Scientist: How does a small binder cover a site where greasy side chains lie among both acidic and basic ones, without burying a charge badly? The target is an N-acetyltransferase domain-containing protein.

Target sequence: MKKELTWKVSRFEELTIKELYGILYLRCKVFVLEQNCPYLDTDYKDQKALHLHGYVGDELVAYSRIFKGGDYFDQASIGRVIVAEEHRKYGYGHDLISRAINVIETVLNEKTIVISAQAYLQKFYEAHSFVTTSETYLEDGIPHISMKKE

Starting minibinder: MSEEKEKEMLKHVRGLVGFNVSEFIEDLRNAKNEDEFWDAIAEFAFTLKSKESQKHFSGLIELLESSESQDEFIEDLARVNKIVLEEEAKKQ

The two are predicted to dock like this:
């Protein structure tokens, strides 16, 4: 049964220590073998991002980080889109992207959003009015496409 | 499915052994239309946090694209997943 999420949007400085730890845990939760990758998830860009985090009770279920135009791409952008495995199949990914778009439009007052999406998510983002704007390219060995919403 | 495609699929499913691929397969089987099928893919994808798991899943979706049908892909994936699960059971 789908439960409604309690959503928060926070500047980095507004995160409590417990919230920051939970966000980093969710971003980094993998099996030990997969953590041998040399890529570092924390990249010092979290300090300038808005952090969108959604909860069922006290449990962090969904997360993304949002950049205003100029901080990552020239346009506003969404990244680090995550839904907790235990809570998949409830459409929380769709809820998360809808909320992120609303934050960009109402908190940042920006219309245009650019993302670098993994290629297999094309149809998912098209449901939120994103349009593909590039050929497929590799980012860290993973096929990506650039997409824009206006 | 060709022997080469089967070896590639085995590689990717082995790389996803820590995730619930069996449930993912059932989600694909239960999809009633294209929207639900691709939503199942996205919902599983959003749980993958490491670049290694994402690379394996991307490779798996490339095999879907070269499959003659979604049903063929699902059947092949279920068969390969059974092989991988049997391999993992022997390690315990």
């Amino acid at each position: 049964m789908k439960k409604e999420l309690t959503w928060k949007v926070s500047r980095f400085e507004e995160l409590t220590i417990k919230e920051l730890y939970g966000i980093l845990y969710l971003r980094c939760k993998v099996f030990v073998l997969e953590q041998n990758c040399p890529y570092l998830d924390t990249d010092y860009k979290d300090q300038k991002a808005l952090h969108l985090h959604g909860y069922v009770g006290d449990e962090l279920v969904a997360y993304s980080r949002i950049f205003k135009g100029g901080d990552y791409f020239d346009q506003a952008s969404i990244g680090r889109v995550i839904v907790a495995e235990e809570h998949r199949k409830y459409g929380y990914g769709h809820d998360l992207i809808s909320r992120a778009i609303n934050v960009i439009e109402t908190v940042l007052n920006e219309k245009t959003i650019v993302i670098s999406a993994q290629a297999y998510l094309q149809k998912f983002y098209e449901a939120h009015s994103f349009v593909t704007t590039s050929e497929t390219y590799l980012e860290d060995g993973i096929p990506h496409i650039s997409m824009k919403k206006e | 499915m060709s022997e080469e495609k089967e070896k590639e699929m085995l590689k990717h499913v082995r790389g996803l052994v820590g995730f619930n691929v069996s449930e993912f397969i059932e989600d694909l089987r239960n999809a009633k239309n294209e929207d639900e099928f691709w939503d199942a893919i996205a919902e599983f994808a959003f749980t993958l946090k490491s670049k290694e798991s994402q690379k394996h899943f991307s490779g798996l979706i490339e095999l879907l694209e070269s499959s003659e049908s979604q049903d063929e892909f699902i059947e092949d994936l279920a068969r390969v997943n059974k092989i991988v699960l049997e391999e993992e059971a022997k390690k315990q």

Colleague: Every structure and binding outcome here comes from computational prediction, with nothing measured. Each mutant carries substitutions in the binder and is built on, and compared with, the incumbent, the best design so far.

Scientist: True or false: I41L+F46D+K51R and the starting design bind about equally?

Colleague: False; the mutant is predicted to bind worse. In the incumbent, F46 on helix 3 nestles among target V81, V83, G93, L121 and F124, K51 on helix 4 pairs with target D140, and I41 grazes target Y120. The mutant has no reliable placement. A carboxylate in that greasy pocket is the likeliest cause, though none of the substitutions is isolated.

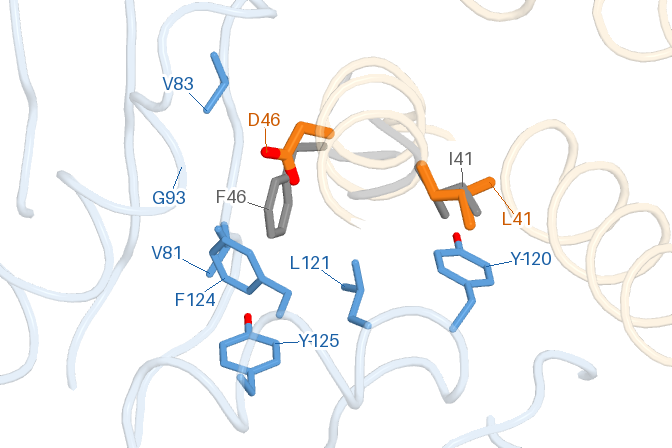
F46D and I41L, overlaid on the earlier pose near target V81, Y120 and F124, with old side chains gray, new ones orange and target residues blue. The close-ups each come from a single predicted structure, whose polar contacts are dashed; the description keeps to bonds found in a majority of the models.

Scientist: Does binding get worse or better with W38Q?

Colleague: Most likely neither, so the incumbent stays. Both side chains lean from helix 3 onto target K123, suggesting that this contact needs no aromatic ring. Elsewhere, binder F46 loses target V83 while binder Q54 gains packing against target Q118 and I142.

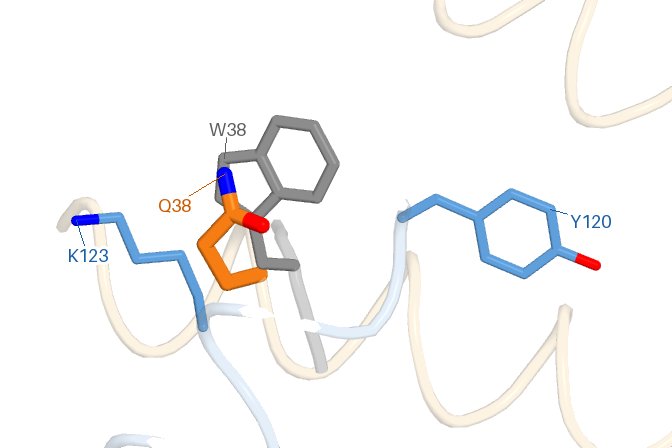
W38Q beside target Y120 and K123.

Scientist: Is G18Y something I'd regret ordering?

Colleague: No, it improves predicted binding and is kept. The loop glycine skims target F31, whereas the tyrosine skims target L33. Such light contacts don't explain the gain.

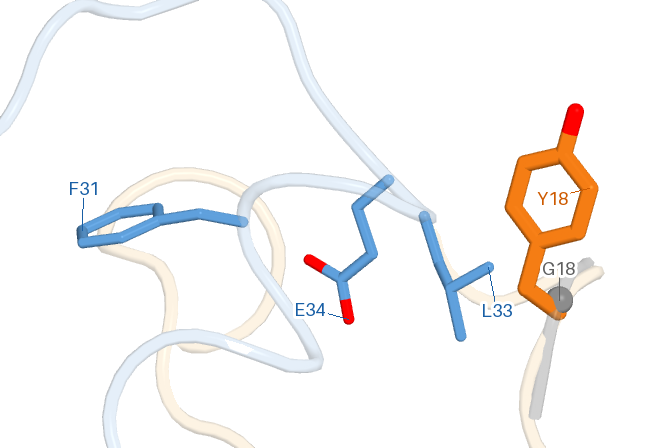
G18Y with target F31, L33 and E34.

Scientist: Does K49A render the binder less effective?

Colleague: No, more effective in the prediction, and it joins the incumbent. The loop lysine lies against target L26, R27, V30 and I82, and alanine retains only R27. Removing a long, positive side chain beside an arginine may be worth more than the lost packing.

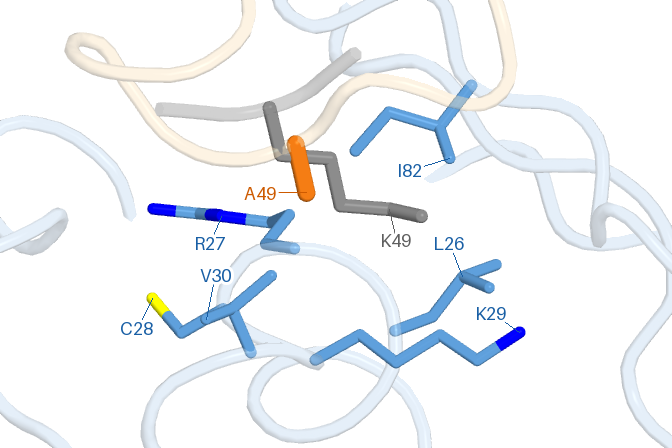
K49A near target L26, R27, V30 and I82.

Scientist: Will E23Q+F24H+F44R let the binder engage more strongly?

Colleague: No, it is expected to bind far less strongly, and its position is uncertain. On the incumbent's helix 2, E23 forms salt bridges with target R88 and K89, and F24 brushes R88. F44, on helix 3, rests against that same arginine. Losing the bridges, shedding hydrophobic bulk or adding positive charge could each contribute.

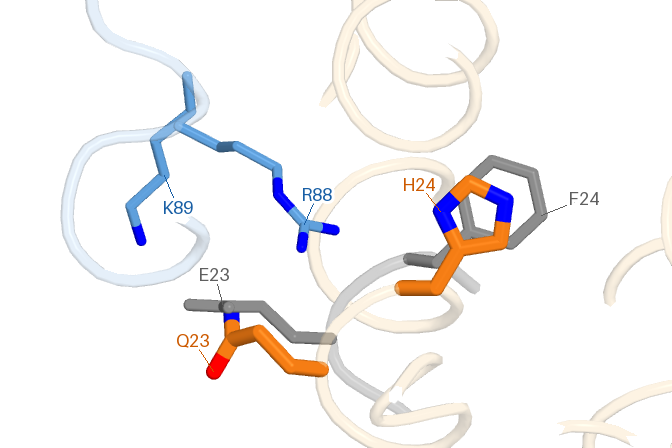
E23Q and F24H beside target R88 and K89.

Scientist: True or false: D27E+I41V+A42E binds about as well as the incumbent?

Colleague: False; predicted binding is far worse, with no dependable pose. The incumbent's D27, on helix 2, pairs with target R88 and K89, its I41 grazes target Y120, and its A42 sits against target F124. I suspect that a charged glutamate fits poorly against that ring, but the other substitutions may share the blame.

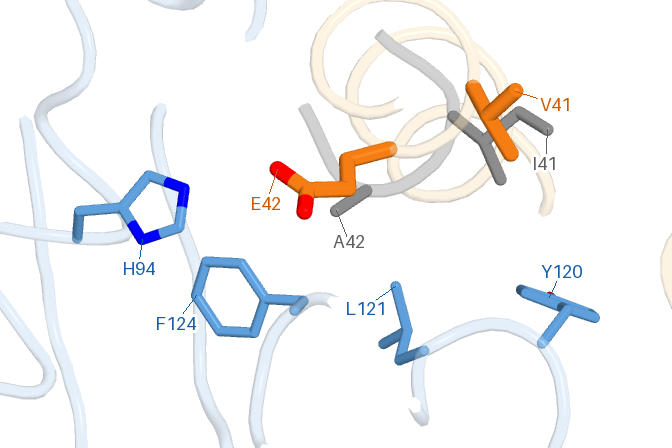
A42E and I41V near target H94, Y120 and F124.

Scientist: Is binding better or worse with D39S?

Colleague: Worse, most likely. The aspartate on helix 3 both hydrogen-bonds to target H94 and presses against it, while serine keeps just the hydrogen bond. Binder F19 also loses target V30. The reduced packing may account for the decline in this setting.

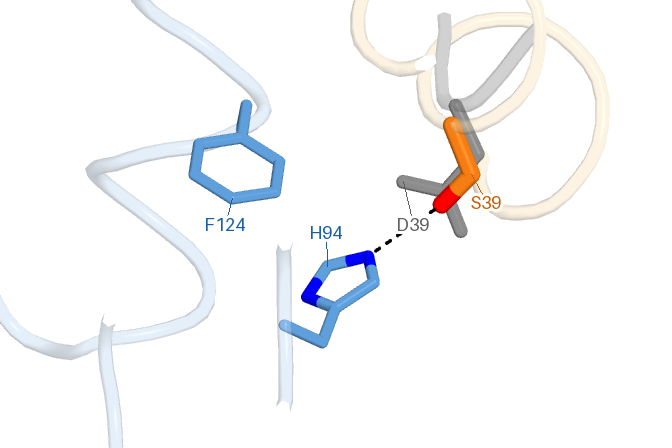
D39S with target H94 and F124.

Scientist: Would I regret ordering E23R+D39S+A45G?

Colleague: No, predicted binding improves greatly, making this the incumbent. The binder shifts, and its residue 23 leaves target R88 and K89 to lie against target E85. Binder S39 touches target H94 without the hydrogen bond, and G45 on helix 3 only skims target Y120, where alanine makes firmer contact. In the binder's loop, Y18 and F19 reach target N36 and Q35, and N20 trades a backbone hydrogen bond to E85 for a side-chain one. Since D39S alone is unfavorable, the gain presumably depends on one or both of its companions.

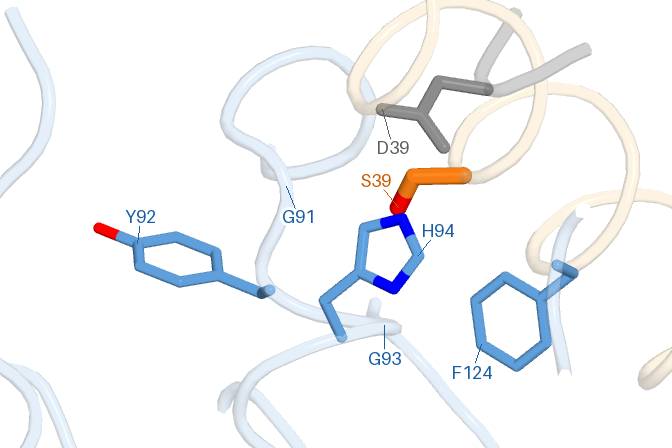
D39S near target G91, Y92, G93, H94 and F124.

Scientist: Does F57A make the binder less effective?

Colleague: Yes, far less by the prediction, which cannot place it with confidence. F57 on helix 4 lies against target Y120. Alanine removes that aromatic contact, and perhaps some support for the binder's own fold.

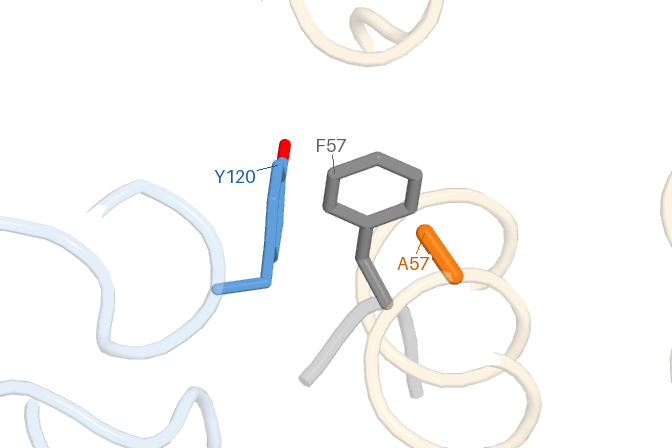
F57A beside target Y120.

Scientist: Will R23E let it engage the target more strongly?

Colleague: No, far less strongly, as modelled. Glutamate regains the salt bridges to target R88 and K89, but the binder shifts and its loop loses the new contacts with target N36 and Q35. This reversal isolates R23 as important in the incumbent, probably because it favors a better overall placement. Extra salt bridges need not mean a better interface.

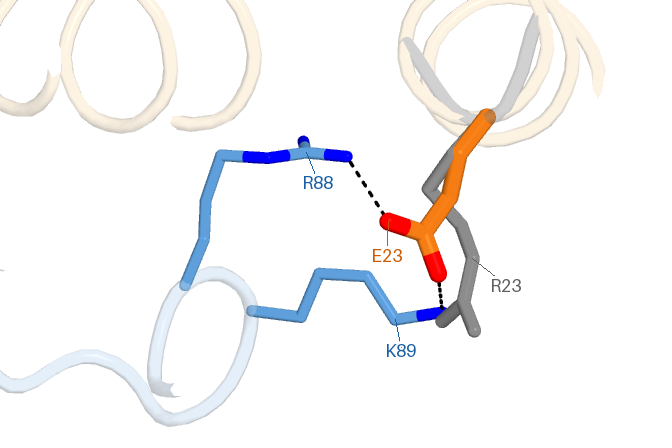
R23E near target R88 and K89, with the old binder overlaid on the new pose.

Scientist: True or false: F19L+E36Q and the incumbent bind about equally?

Colleague: False; the mutant is predicted to bind better, and both substitutions carry forward. In the loop, F19 rests on target Q35, whereas leucine just brushes target E34 and Q35. Residue 36 on helix 3 scarcely reaches target K89 either way. Binder F46 gains target Y125, which may reflect better seating, but neither substitution can take the credit alone.

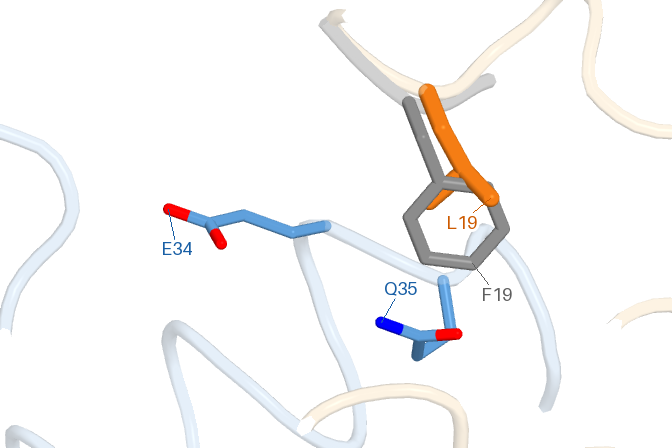
F19L beside target E34 and Q35.

Scientist: Does S53Q make binding worse or better?

Colleague: Most likely neither, and the incumbent stands. Serine and glutamine alike make only glancing contact from helix 4 with target Q35, so little seems to be at stake.

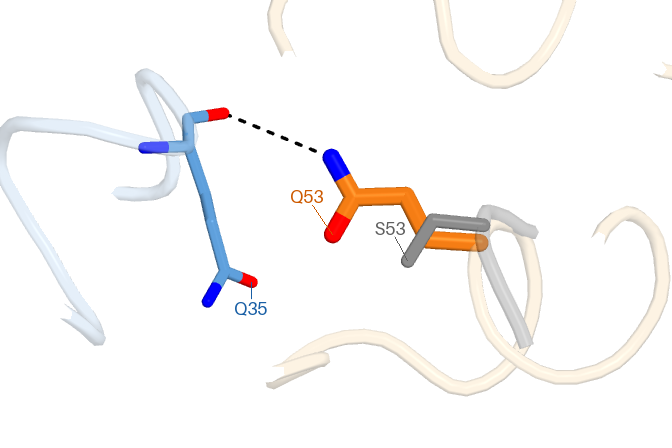
S53Q beside target Q35.

Scientist: Is G45V an order I'd regret?

Colleague: Probably; computed binding gets far worse, and no trustworthy pose emerges. Glycine lies just within reach of target Y120. Alanine fits here in earlier designs, but branched valine may be too bulky for helix 3 to approach closely.

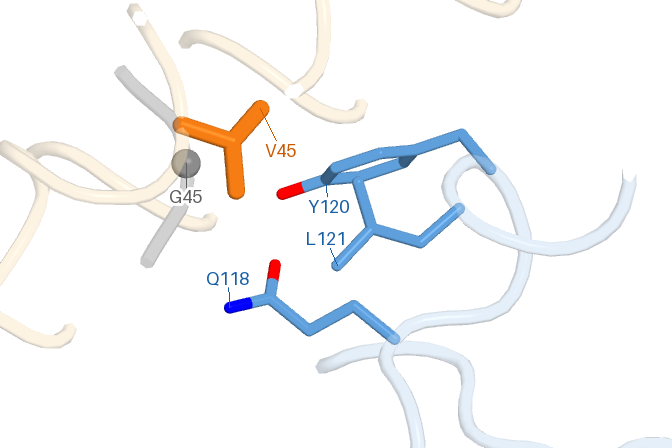
G45V near target Q118, Y120 and L121.

Scientist: Does D27S+E43K+A49S leave the binder less effective?

Colleague: Yes, it is predicted to be far less effective, with its placement unresolved. The incumbent's E43, on helix 3, hydrogen-bonds to the backbone of target Y92 and G93 and lies against target R88. Lysine cannot accept such bonds and could repel the arginine. However, binder D27 also touches R88, and binder A49 fits against target F31 and Q35, so any of the three could matter.

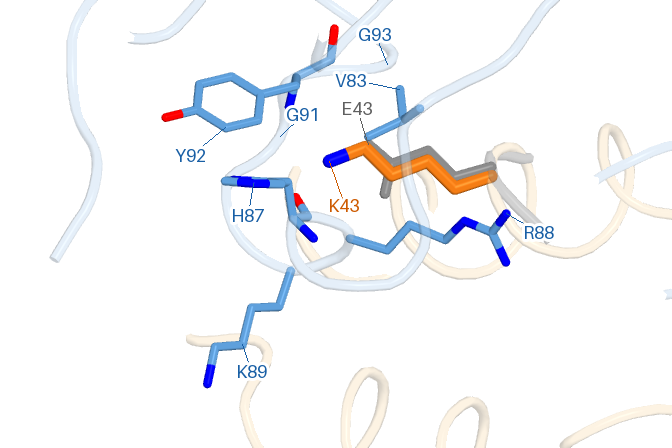
E43K overlaid on the earlier pose near target V83, R88, Y92 and G93.

Scientist: Will W38L+S53A+E62I strengthen binding?

Colleague: No, it is expected to weaken it. Leucine keeps the tryptophan's contacts with target K123 and F124. On helix 4, residue 53 still grazes target Q35, while residue 62 loses its faint touch on target P143. Binder I41 and K55 lose their packing with target Y120 and I142, respectively, so the cost may be indirect.

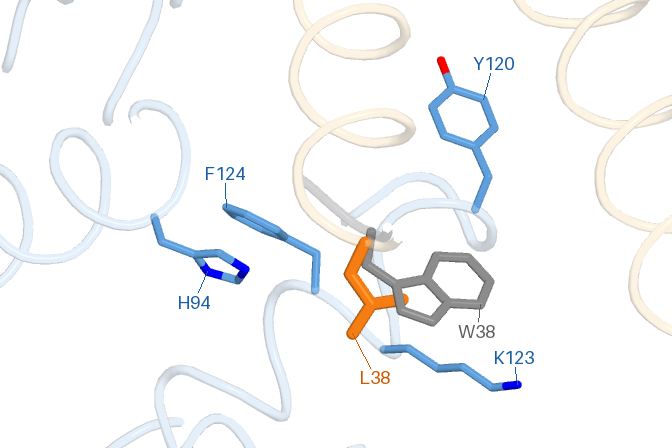
W38L near target H94, Y120, K123 and F124.

Scientist: Which design comes out best overall?

Colleague: The one carrying G18Y+F19L+E23R+E36Q+D39S+A45G+K49A. It is predicted to bind far better than the start, with a confidently modelled interface.

Final sequence: MSEEKEKEMLKHVRGLVYLNVSRFIEDLRNAKNEDQFWSAIAEFGFTLASKESQKHFSGLIELLESSESQDEFIEDLARVNKIVLEEEAKKQ

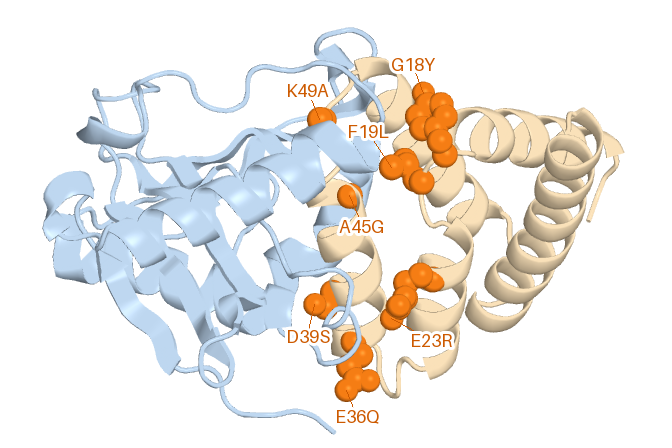
The final complex, with the target pale blue, the binder pale orange and side chains that differ from the start as orange spheres.

Scientist: What does this target want from a binder?

Colleague: The predictions favor an aromatic F57 against target Y120, an arginine at binder position 23 beside target E85, and small side chains at binder positions 45 and 49. They also prefer tyrosine to glycine at binder position 18, which ends up against target N36.

With less certainty, since the evidence comes from combined substitutions, they favor binder F46 in the pocket of target V81, I97, F124 and Y125, a compact A42 against target F124, and binder E43 accepting hydrogen bonds from the target's backbone. Binder L19 and Q36 are favored as a pair.

In the binder, they argue against trimming F57, putting valine at 45 or restoring glutamate at 23, and probably against acids at 42 and 46 or a positive charge at 43.